# Fitting an antibody to the Veg protein

A tyrosine on a loop of the Veg protein from Eubacteriales marks one side of the site studied here, which continues across a set of strands to an acidic, proline-bearing loop. Every structure and binding outcome below is computed rather than measured.

Target: MQQADIHKVRASVYQQCGRKVLIQLDRGRNKVDIQEGVIQNAYPSVFTILVNDEQEENPPQLLSFSYSDIITRDIRMKLC

Starting antibody Fv: VH: QVQLQQSGPRLVRPSQTLSLTCAISGDSISSTRIPKSWIRQSPSRGLEWLGRTLYLLSWINEYAVSVKSRITVNPDTSRNQFTLQLNSVTPEDTALYYCARAGNPYHPDYLGYWGQGTLVTVSS VL: QSALTQPASVSGSPGQSITISCTGTSSNIGLLNVVTWYQQHPDKAPKVLLYYVKYRSSGVSSRFSGSKSGNTASLTISGLQAEDQADYHCSSFPIGGAIVFGGGTKLTVL

In silico complex, binder last:
């Protein structure tokens, strides 16, 4: 995986901090987990997304992902 | 049963470096996604977050803009501790210093565990 | 000069309800629900009351509740008791930034 590609992905994620996104997780076996969140931070190796519980029964969670997860398409993000 | 125990000097002279240590028991400092933070409190400034260290695929440090040029926060995994170094102190750095740890990895702003506090005076 | 503005003091009588405000900006309060409230008694470290605006920490009485409207978060204490006399601090976790605190509010129970 090339460092130039990771750098471009980080720059894109950084520009989108504060935006609502839909996060699509590929769980395999044709299963997809879709969650809504807000991009909170873009660190050098990882970024964080605040994901709310739709029913508000549980507190939100701050999840972290590597930029390589986007490149390998283990996660996909779509702006809301 | 996570506990934080602070140590370090209580009097520091102007222009010197303030060094504090926070020892963690009941958990590993290398626990991923759990920030370890330094906070100070003074009558004039209230609570002020200074910085943190956390492990997210690698060690990541973040510092408050107000002290960024003078501060270092480092983990010491062999002693299960993390440190604060604040260079070039002035009397305005006189404060009660706390270390703190997030309660769990999903709530990094949830500072659930605090050290006992160390009142540091910066004076000639 | 605190990033979040709180009233310096609030007072109330036993049994009353009071509200402490915490006002910031869209980037540190308005757009995210990452607001934490701490209670601090004299000579003690702060203790978490509420996190993510409204969720109570374990063991915290339901007399403590939280809400947010626009750029202002609020802590409400109902049925005031003498032991509620303490300092109260809000904090937020801004977009692209790190934790910031309010200036603190001294609650006096008369």
């Amino acid at each position: 995986m090339q460092q130039a590609d990771i750098h471009k992905v980080r720059a894109s994620v950084y520009q989108q901090c504060g935006r609502k996104v839909l996060i699509q997780l590929d769980r395999g076996r044709n299963k997809v987990d879709i969650q809504e969140g807000v991009i909170q931070n873009a660190y050098p190796s990882v970024f964080t997304i605040l994901v709310n519980d739709e029913q508000e029964e549980n507190p939100p969670q701050l999840l972290s992902f590597s930029y390589s997860d986007i490149i390998t398409r283990d996660i996909r993000m779509k702006l809301c | 049963q996570v506990q934080l125990q602070q140590s370090g000097p209580r009097l520091v002279r102007p222009s010197q470096t303030l060094s504090l240590t926070c020892a963690i028991s009941g958990d590993s400092i290398s626990s991923t996604r759990i920030p370890k933070s330094w906070i100070r409190q003074s009558p004039s400034r209230g609570l002020e977050w200074l910085g943190r260290t956390l492990y997210l695929l690698s060690w990541i440090n973040e510092y408050a803009v107000s002290v960024k040029s003078r501060i270092t926060v480092n983990p010491d995994t062999s002693r299960n501790q993390f440190t604060l170094q604040l260079n070039s102190v002035t009397p305005e750095d006189t404060a009660l210093y706390y270390c703190a740890r997030a309660g769990n990895p999903y709530h990094p702003d949830y500072l659930g565990y605090w050290g006992q506090g160390t009142l540091v005076t910066v004076s000639s | 000069q605190s990033a979040l503005t709180q009233p310096a003091s609030v007072s109330g009588s036993p049994g009353q309800s009071i509200t402490i405000s915490c006002t910031g900006t869209s980037s540190n309060i308005g757009l995210l629900n990452v607001v934490t409230w701490y209670q601090q008694h004299p000579d003690k470290a702060p203790k978490v009351l509420l996190y993510y605006v409204k969720y109570r920490s374990s063991g915290v009485s339901s007399r403590f509740s939280g809400s947010k409207s626009g750029n202002t978060a609020s802590l409400t204490i109902s049925g005031l008791q003498a032991e509620d006399q303490a300092d109260y601090h809000c904090s937020s976790f801004p977009i692209g930034g790190a934790i910031v605190f309010g200036g603190g509010t001294k609650l006096t129970v008369l």

Antibody residues carry HC (heavy chain) or LC (light chain) and are numbered sequentially along each chain; unprefixed residues belong to Veg. Each design modifies the incumbent, the best design so far, and its changes carry forward only if it takes over.

## Design 1: HC I60Y, LC G96N

Problem: Does this variant still hold onto Veg as well as before?

Solution: Yes, about as well, by prediction. In CDR-H2, HC Tyr60 keeps isoleucine's contact with Tyr43, reaches Pro44 and hydrogen-bonds to Ser45. In CDR-L3, LC Asn96 keeps glycine's backbone bond to Gln40 and adds Cys17. Losses elsewhere, at Leu50 and Gln40, may offset these gains.

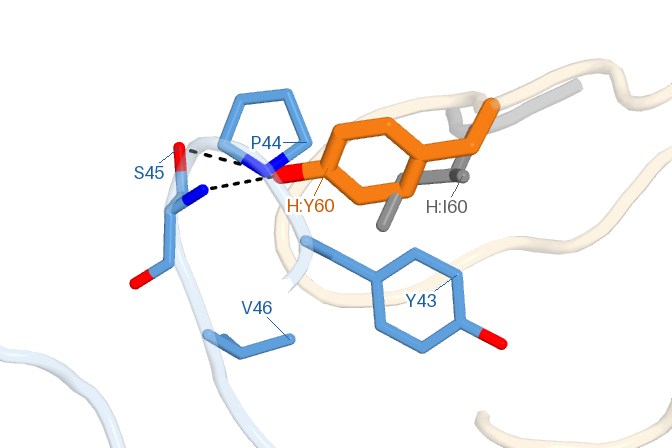
HC I60Y, old side chain gray and new orange, with Veg's Tyr43, Pro44 and Ser45 in blue. The close-ups each come from a single predicted structure, whose polar contacts are dashed; the description keeps to bonds found in a majority of the models.

## Design 2: LC Y52W, LC I95Q

Problem: How is binding affected by this pair?

Solution: Very negatively, the prediction says. In the incumbent, LC Tyr52 of CDR-L2 rests on Leu50 and Pro60, and LC Ile95 on Cys17 and Gly18. Extra bulk or polarity might disturb these patches, but the variant cannot be placed reliably, leaving the cause open.

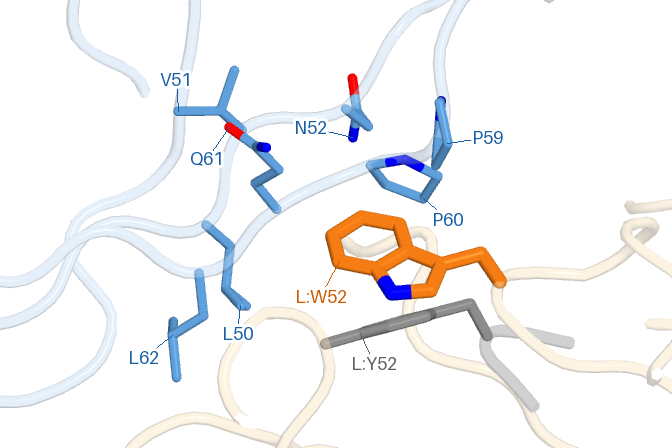
LC Y52W with Leu50, Pro59 and Pro60.

## Design 3: HC Y106F, LC L32F, LC Y55T, LC P94T

Problem: If the incumbent acquires these changes, which way does binding move?

Solution: Downward, in the model. LC Thr55 gives up tyrosine's packing and backbone bonds along the Glu56–Pro60 loop. HC Phe106 in CDR-H3 and LC Thr94 lose backbone bonds to Leu62 and Gln40 respectively, while LC Phe32 in CDR-L1 still covers Val38 and Leu50. Any of the losses could contribute.

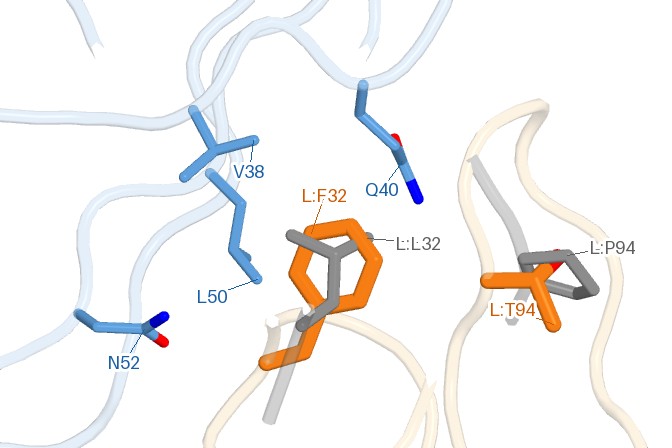
LC L32F and LC P94T with Val38, Gln40 and Leu50.

## Design 4: LC F93H, LC I95V

Problem: Does this CDR-L3 variant hold on as well as the incumbent?

Solution: Yes, predicted binding is similar. LC His93 lies against Gln40 as phenylalanine does, gaining a backbone bond there while LC Pro94 loses one. LC Val95 still meets Cys17 and Gly18, suggesting that a smaller branched side chain suffices.

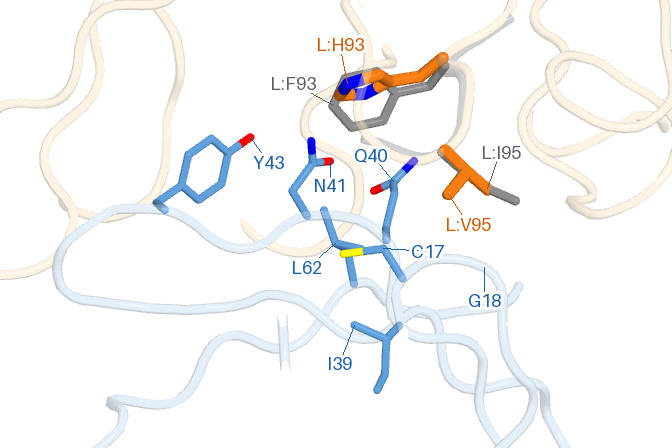
LC F93H and LC I95V with Cys17, Gly18 and Gln40.

## Design 5: HC I29S, HC L57G

Problem: How do these smaller residues affect binding?

Solution: Hardly at all, as computed. HC position 29, in CDR-H1, has no lasting contact either way. HC Gly57 in CDR-H2 gives up leucine's packing on Val46, which appears dispensable here.

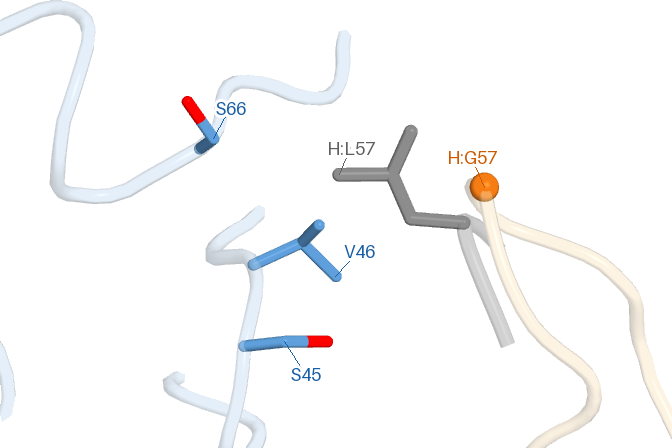
HC L57G with Ser45, Val46 and Ser66.

## Design 6: HC P108Q, LC F93H

Problem: Where would binding go with these two changes?

Solution: Probably nowhere; the prediction stays flat. HC Gln108 preserves proline's contact with Leu62, and LC His93 gains hydrogen bonds to Gln40, Asn41 and Tyr43. Meanwhile CDR-H2 loses packing on Tyr43 and Val46, perhaps cancelling any benefit.

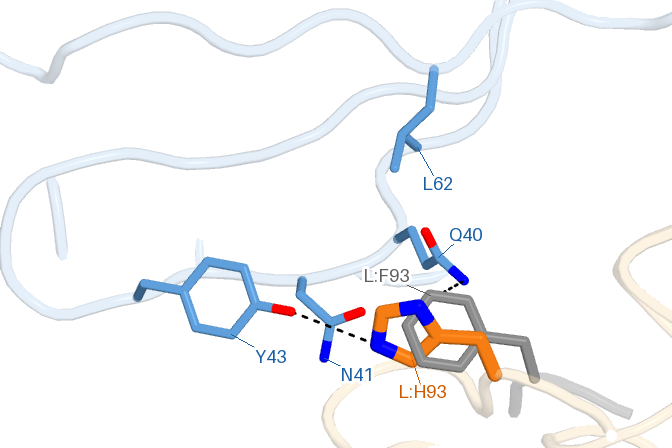
LC F93H with Gln40, Asn41 and Tyr43.

## Design 7: HC L56I, LC V34Q

Problem: Does the antibody keep its hold after these changes?

Solution: Yes, its modelled hold is much the same. HC Ile56 keeps Val46 but trades Tyr43 for Ser64. LC Gln34 in CDR-L1 keeps Leu50 and adds a hydrogen bond to Gln40, which may merely repay the cost of displacing water.

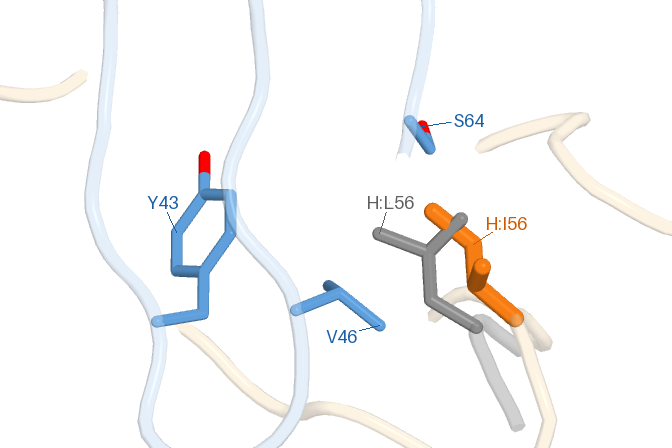
HC L56I with Tyr43, Val46 and Ser64.

## Design 8: HC P108L, LC I95V

Problem: What does this pair do to binding?

Solution: Little, by prediction. HC Leu108 loses proline's contact with Leu62, LC Val95 retains Cys17 and Gly18, and HC Leu57 picks up Ser66. The proline contact seems inessential.

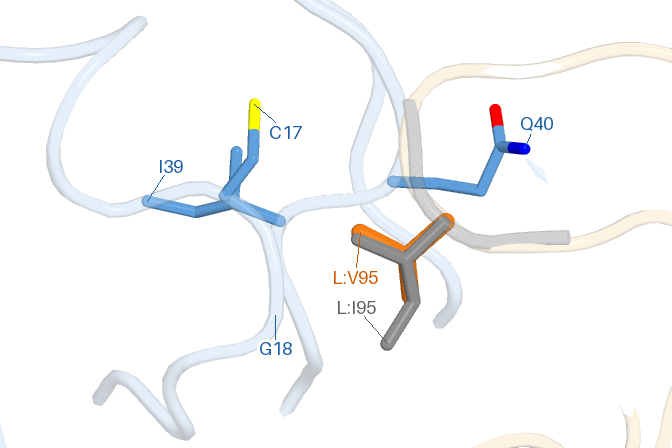
LC I95V with Cys17 and Gly18.

## Design 9: HC H107W, HC P108I

Problem: If CDR-H3 takes both changes, which way does binding move?

Solution: Downward, the model suggests. The incumbent's HC His107 bonds to the Pro60 backbone, beside HC Pro108 on Leu62. No trustworthy arrangement emerges for the variant, so crowding or altered loop shape is only a guess.

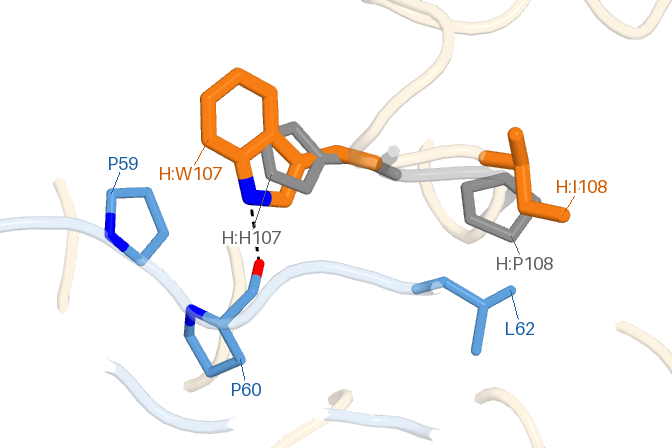
HC H107W and HC P108I with Pro59, Pro60 and Leu62.

## Design 10: HC R33Y, HC I60G

Problem: Does this variant hold on as well as before?

Solution: No, its predicted hold is far weaker. In the incumbent, HC Arg33 of CDR-H1 grazes Ser64 and HC Ile60 leans on Tyr43. Glycine cannot supply that packing, and tyrosine may fit poorly, but the complex is too uncertain to assign blame.

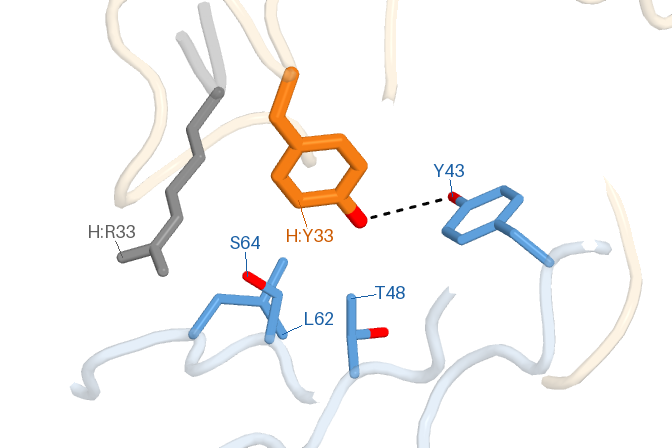
HC R33Y with Tyr43, Thr48 and Ser64.

## Design 11: LC Y52F, LC G96L

Problem: How is binding affected by these light-chain changes?

Solution: Positively, by prediction, making this the new incumbent. LC Phe52 keeps tyrosine's contacts with Leu50 and Pro60. LC Leu96 retains the Gln40 backbone bond and adds packing on Tyr14, Cys17 and Asn41. That newly covered surface is the likelier explanation, though neither change is tested alone.

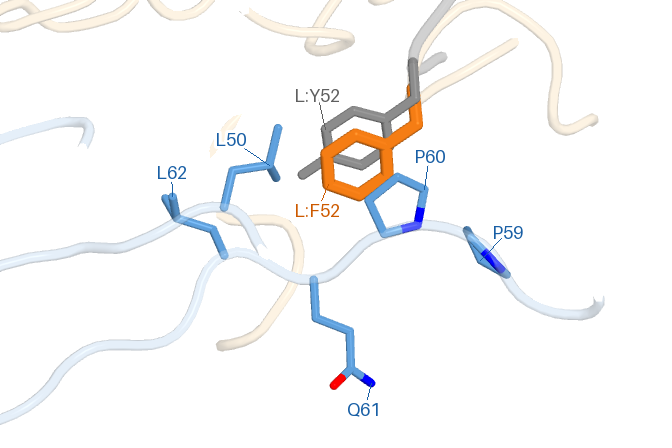
LC Y52F with Leu50 and Pro60.

## Design 12: HC L57G, LC L32Y

Problem: Which direction would binding take with this pair?

Solution: Downward, as computed. HC Gly57 again drops Val46. LC Tyr32 keeps Val38 and Gln40 but loses Leu50, and the framework's HC Glu62 loses its bond to Tyr43. Since design 5 tolerates HC L57G, suspicion leans toward LC L32Y, although the backgrounds differ.

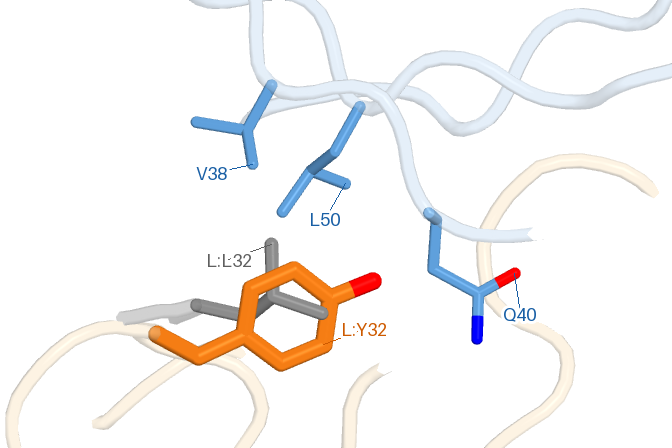
LC L32Y with Val38, Gln40 and Leu50.

## Design 13: HC L54F, LC F52Y

Problem: Does this variant hold Veg as well as the incumbent?

Solution: Yes, and even better in the model, so it takes over. HC Phe54 in CDR-H2 reaches Tyr43, where leucine makes no consistent contact. The restored LC Tyr52 keeps Pro60 and trades Leu50 for Pro59, while LC Lys54 regains a salt bridge to Glu56. Aromatic packing and charge pairing may both help.

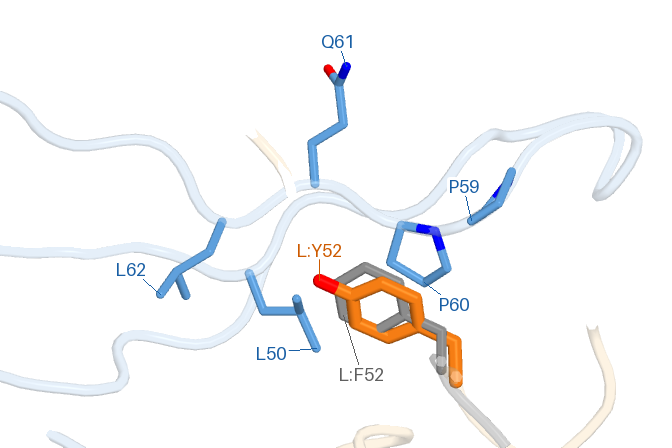
LC F52Y with Leu50, Pro59 and Pro60.

## Design 14: HC L57T, LC Y52W

Problem: How does binding respond to these changes?

Solution: Predicted binding falls sharply. HC Thr57 exchanges packing on Val46 and Ser66 for a bond to Ser45. LC Trp52 keeps Pro60 and swaps Pro59 for Leu50, while LC Leu32 leaves Gln40. These shifts hardly explain so large a fall, but its recurrence after design 2 casts suspicion on tryptophan.

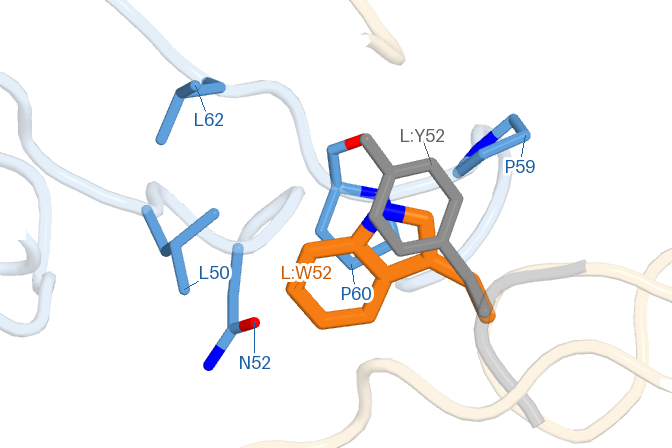
LC Y52W with Leu50, Pro59 and Pro60.

## Design 15: HC S58T, HC H107Q, HC D109H, LC V34T

Problem: If the incumbent acquires all four, where does binding go?

Solution: Upward, by prediction, and all four carry forward. In CDR-H3, HC His109 replaces an unengaged aspartate, bonding to Gln40 and nestling against it and Leu62. HC Gln107 preserves histidine's contacts with Pro59 and Pro60. HC Thr58, like serine, only brushes Ser45, and LC Thr34 eases off Leu50. The new histidine is a plausible but unproven cause.

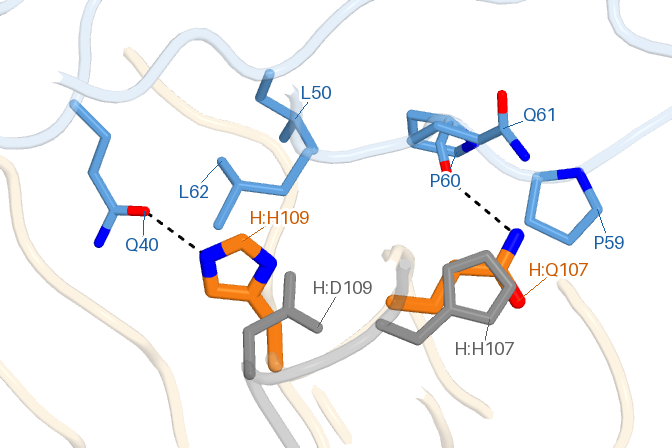
HC H107Q and HC D109H with Gln40, Pro60 and Leu62.

## Design 16: LC L32F, LC L96S

Problem: Does the antibody hold on as well with these replacements?

Solution: No, it is expected to hold less well. LC Phe32 keeps Val38 but trades Gln40 and Leu50 for Gly18. LC Ser96 loses Tyr14, Cys17 and the Gln40 backbone bond, and its neighbours lose bonds to Gln40 and Asn41. Either change could be unseating the light chain's loops.

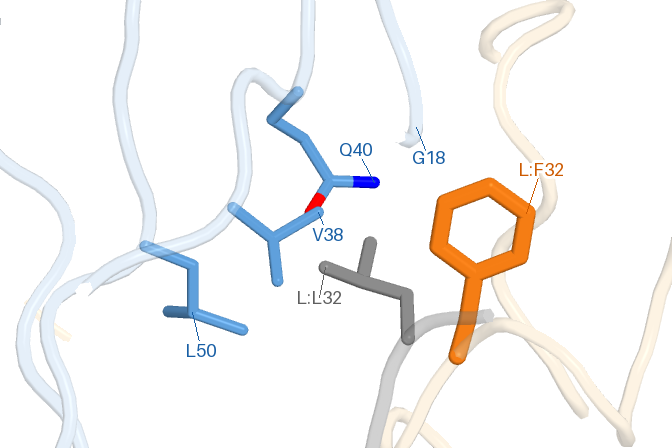
LC L32F with Gly18, Val38, Gln40 and Leu50.

## Design 17: HC H109G, LC L31A, LC I95V, LC L96G

Problem: How is binding affected by these four changes?

Solution: Negatively, in the model. HC Gly109 loses Gln40 and Leu62. LC Gly96 bonds to Gln40 and Asn41 through its backbone but no longer covers Tyr14 and Cys17. LC Val95 keeps its contacts, and LC position 31 stays peripheral. Losing side chains at the two glycines seems the likeliest cause.

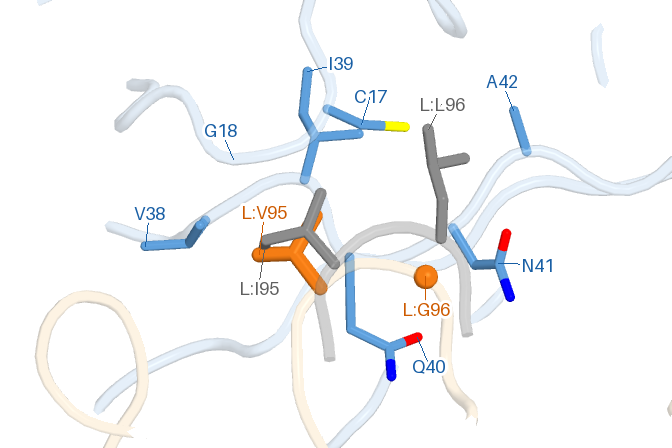
LC I95V and LC L96G with Cys17, Gly18, Gln40 and Asn41.

## What Veg asks of a binder

Design 15 is the overall best, with predicted binding far better than the start and a confidently modelled interface. It carries HC L54F, HC S58T, HC H107Q, HC D109H, LC V34T and LC G96L.

Its sequence: VH: QVQLQQSGPRLVRPSQTLSLTCAISGDSISSTRIPKSWIRQSPSRGLEWLGRTFYLLTWINEYAVSVKSRITVNPDTSRNQFTLQLNSVTPEDTALYYCARAGNPYQPHYLGYWGQGTLVTVSS VL: QSALTQPASVSGSPGQSITISCTGTSSNIGLLNTVTWYQQHPDKAPKVLLYYVKYRSSGVSSRFSGSKSGNTASLTISGLQAEDQADYHCSSFPILGAIVFGGGTKLTVL

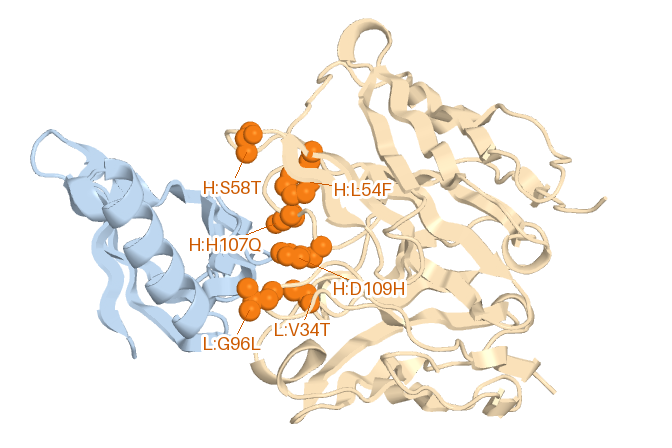
The final complex, with Veg pale blue, the antibody pale orange and side chains that differ from the start as orange spheres.

The predictions favor adding packing while preserving backbone hydrogen bonds to Gln40, Pro60 and Leu62. Three additions stand out, though none is tested alone: leucine at LC 96 against Tyr14 and Cys17, phenylalanine at HC 54 against Tyr43, and histidine at HC 109 between Gln40 and Leu62.

They also favor keeping Tyr43 surrounded by polar HC Arg52 and HC Glu62, with a substantial side chain at HC 60. The Glu56–Pro60 loop appears to suit tyrosines at LC 52 and LC 55, a positive charge at LC 54 and a hydrogen-bond donor at HC 107. At LC 95, either isoleucine or valine serves.

The predictions caution against tryptophan at LC 52, aromatic replacements for LC Leu32, and shrinking LC Leu96 or HC His109. Extra hydrogen bonds do not by themselves guarantee better predicted binding.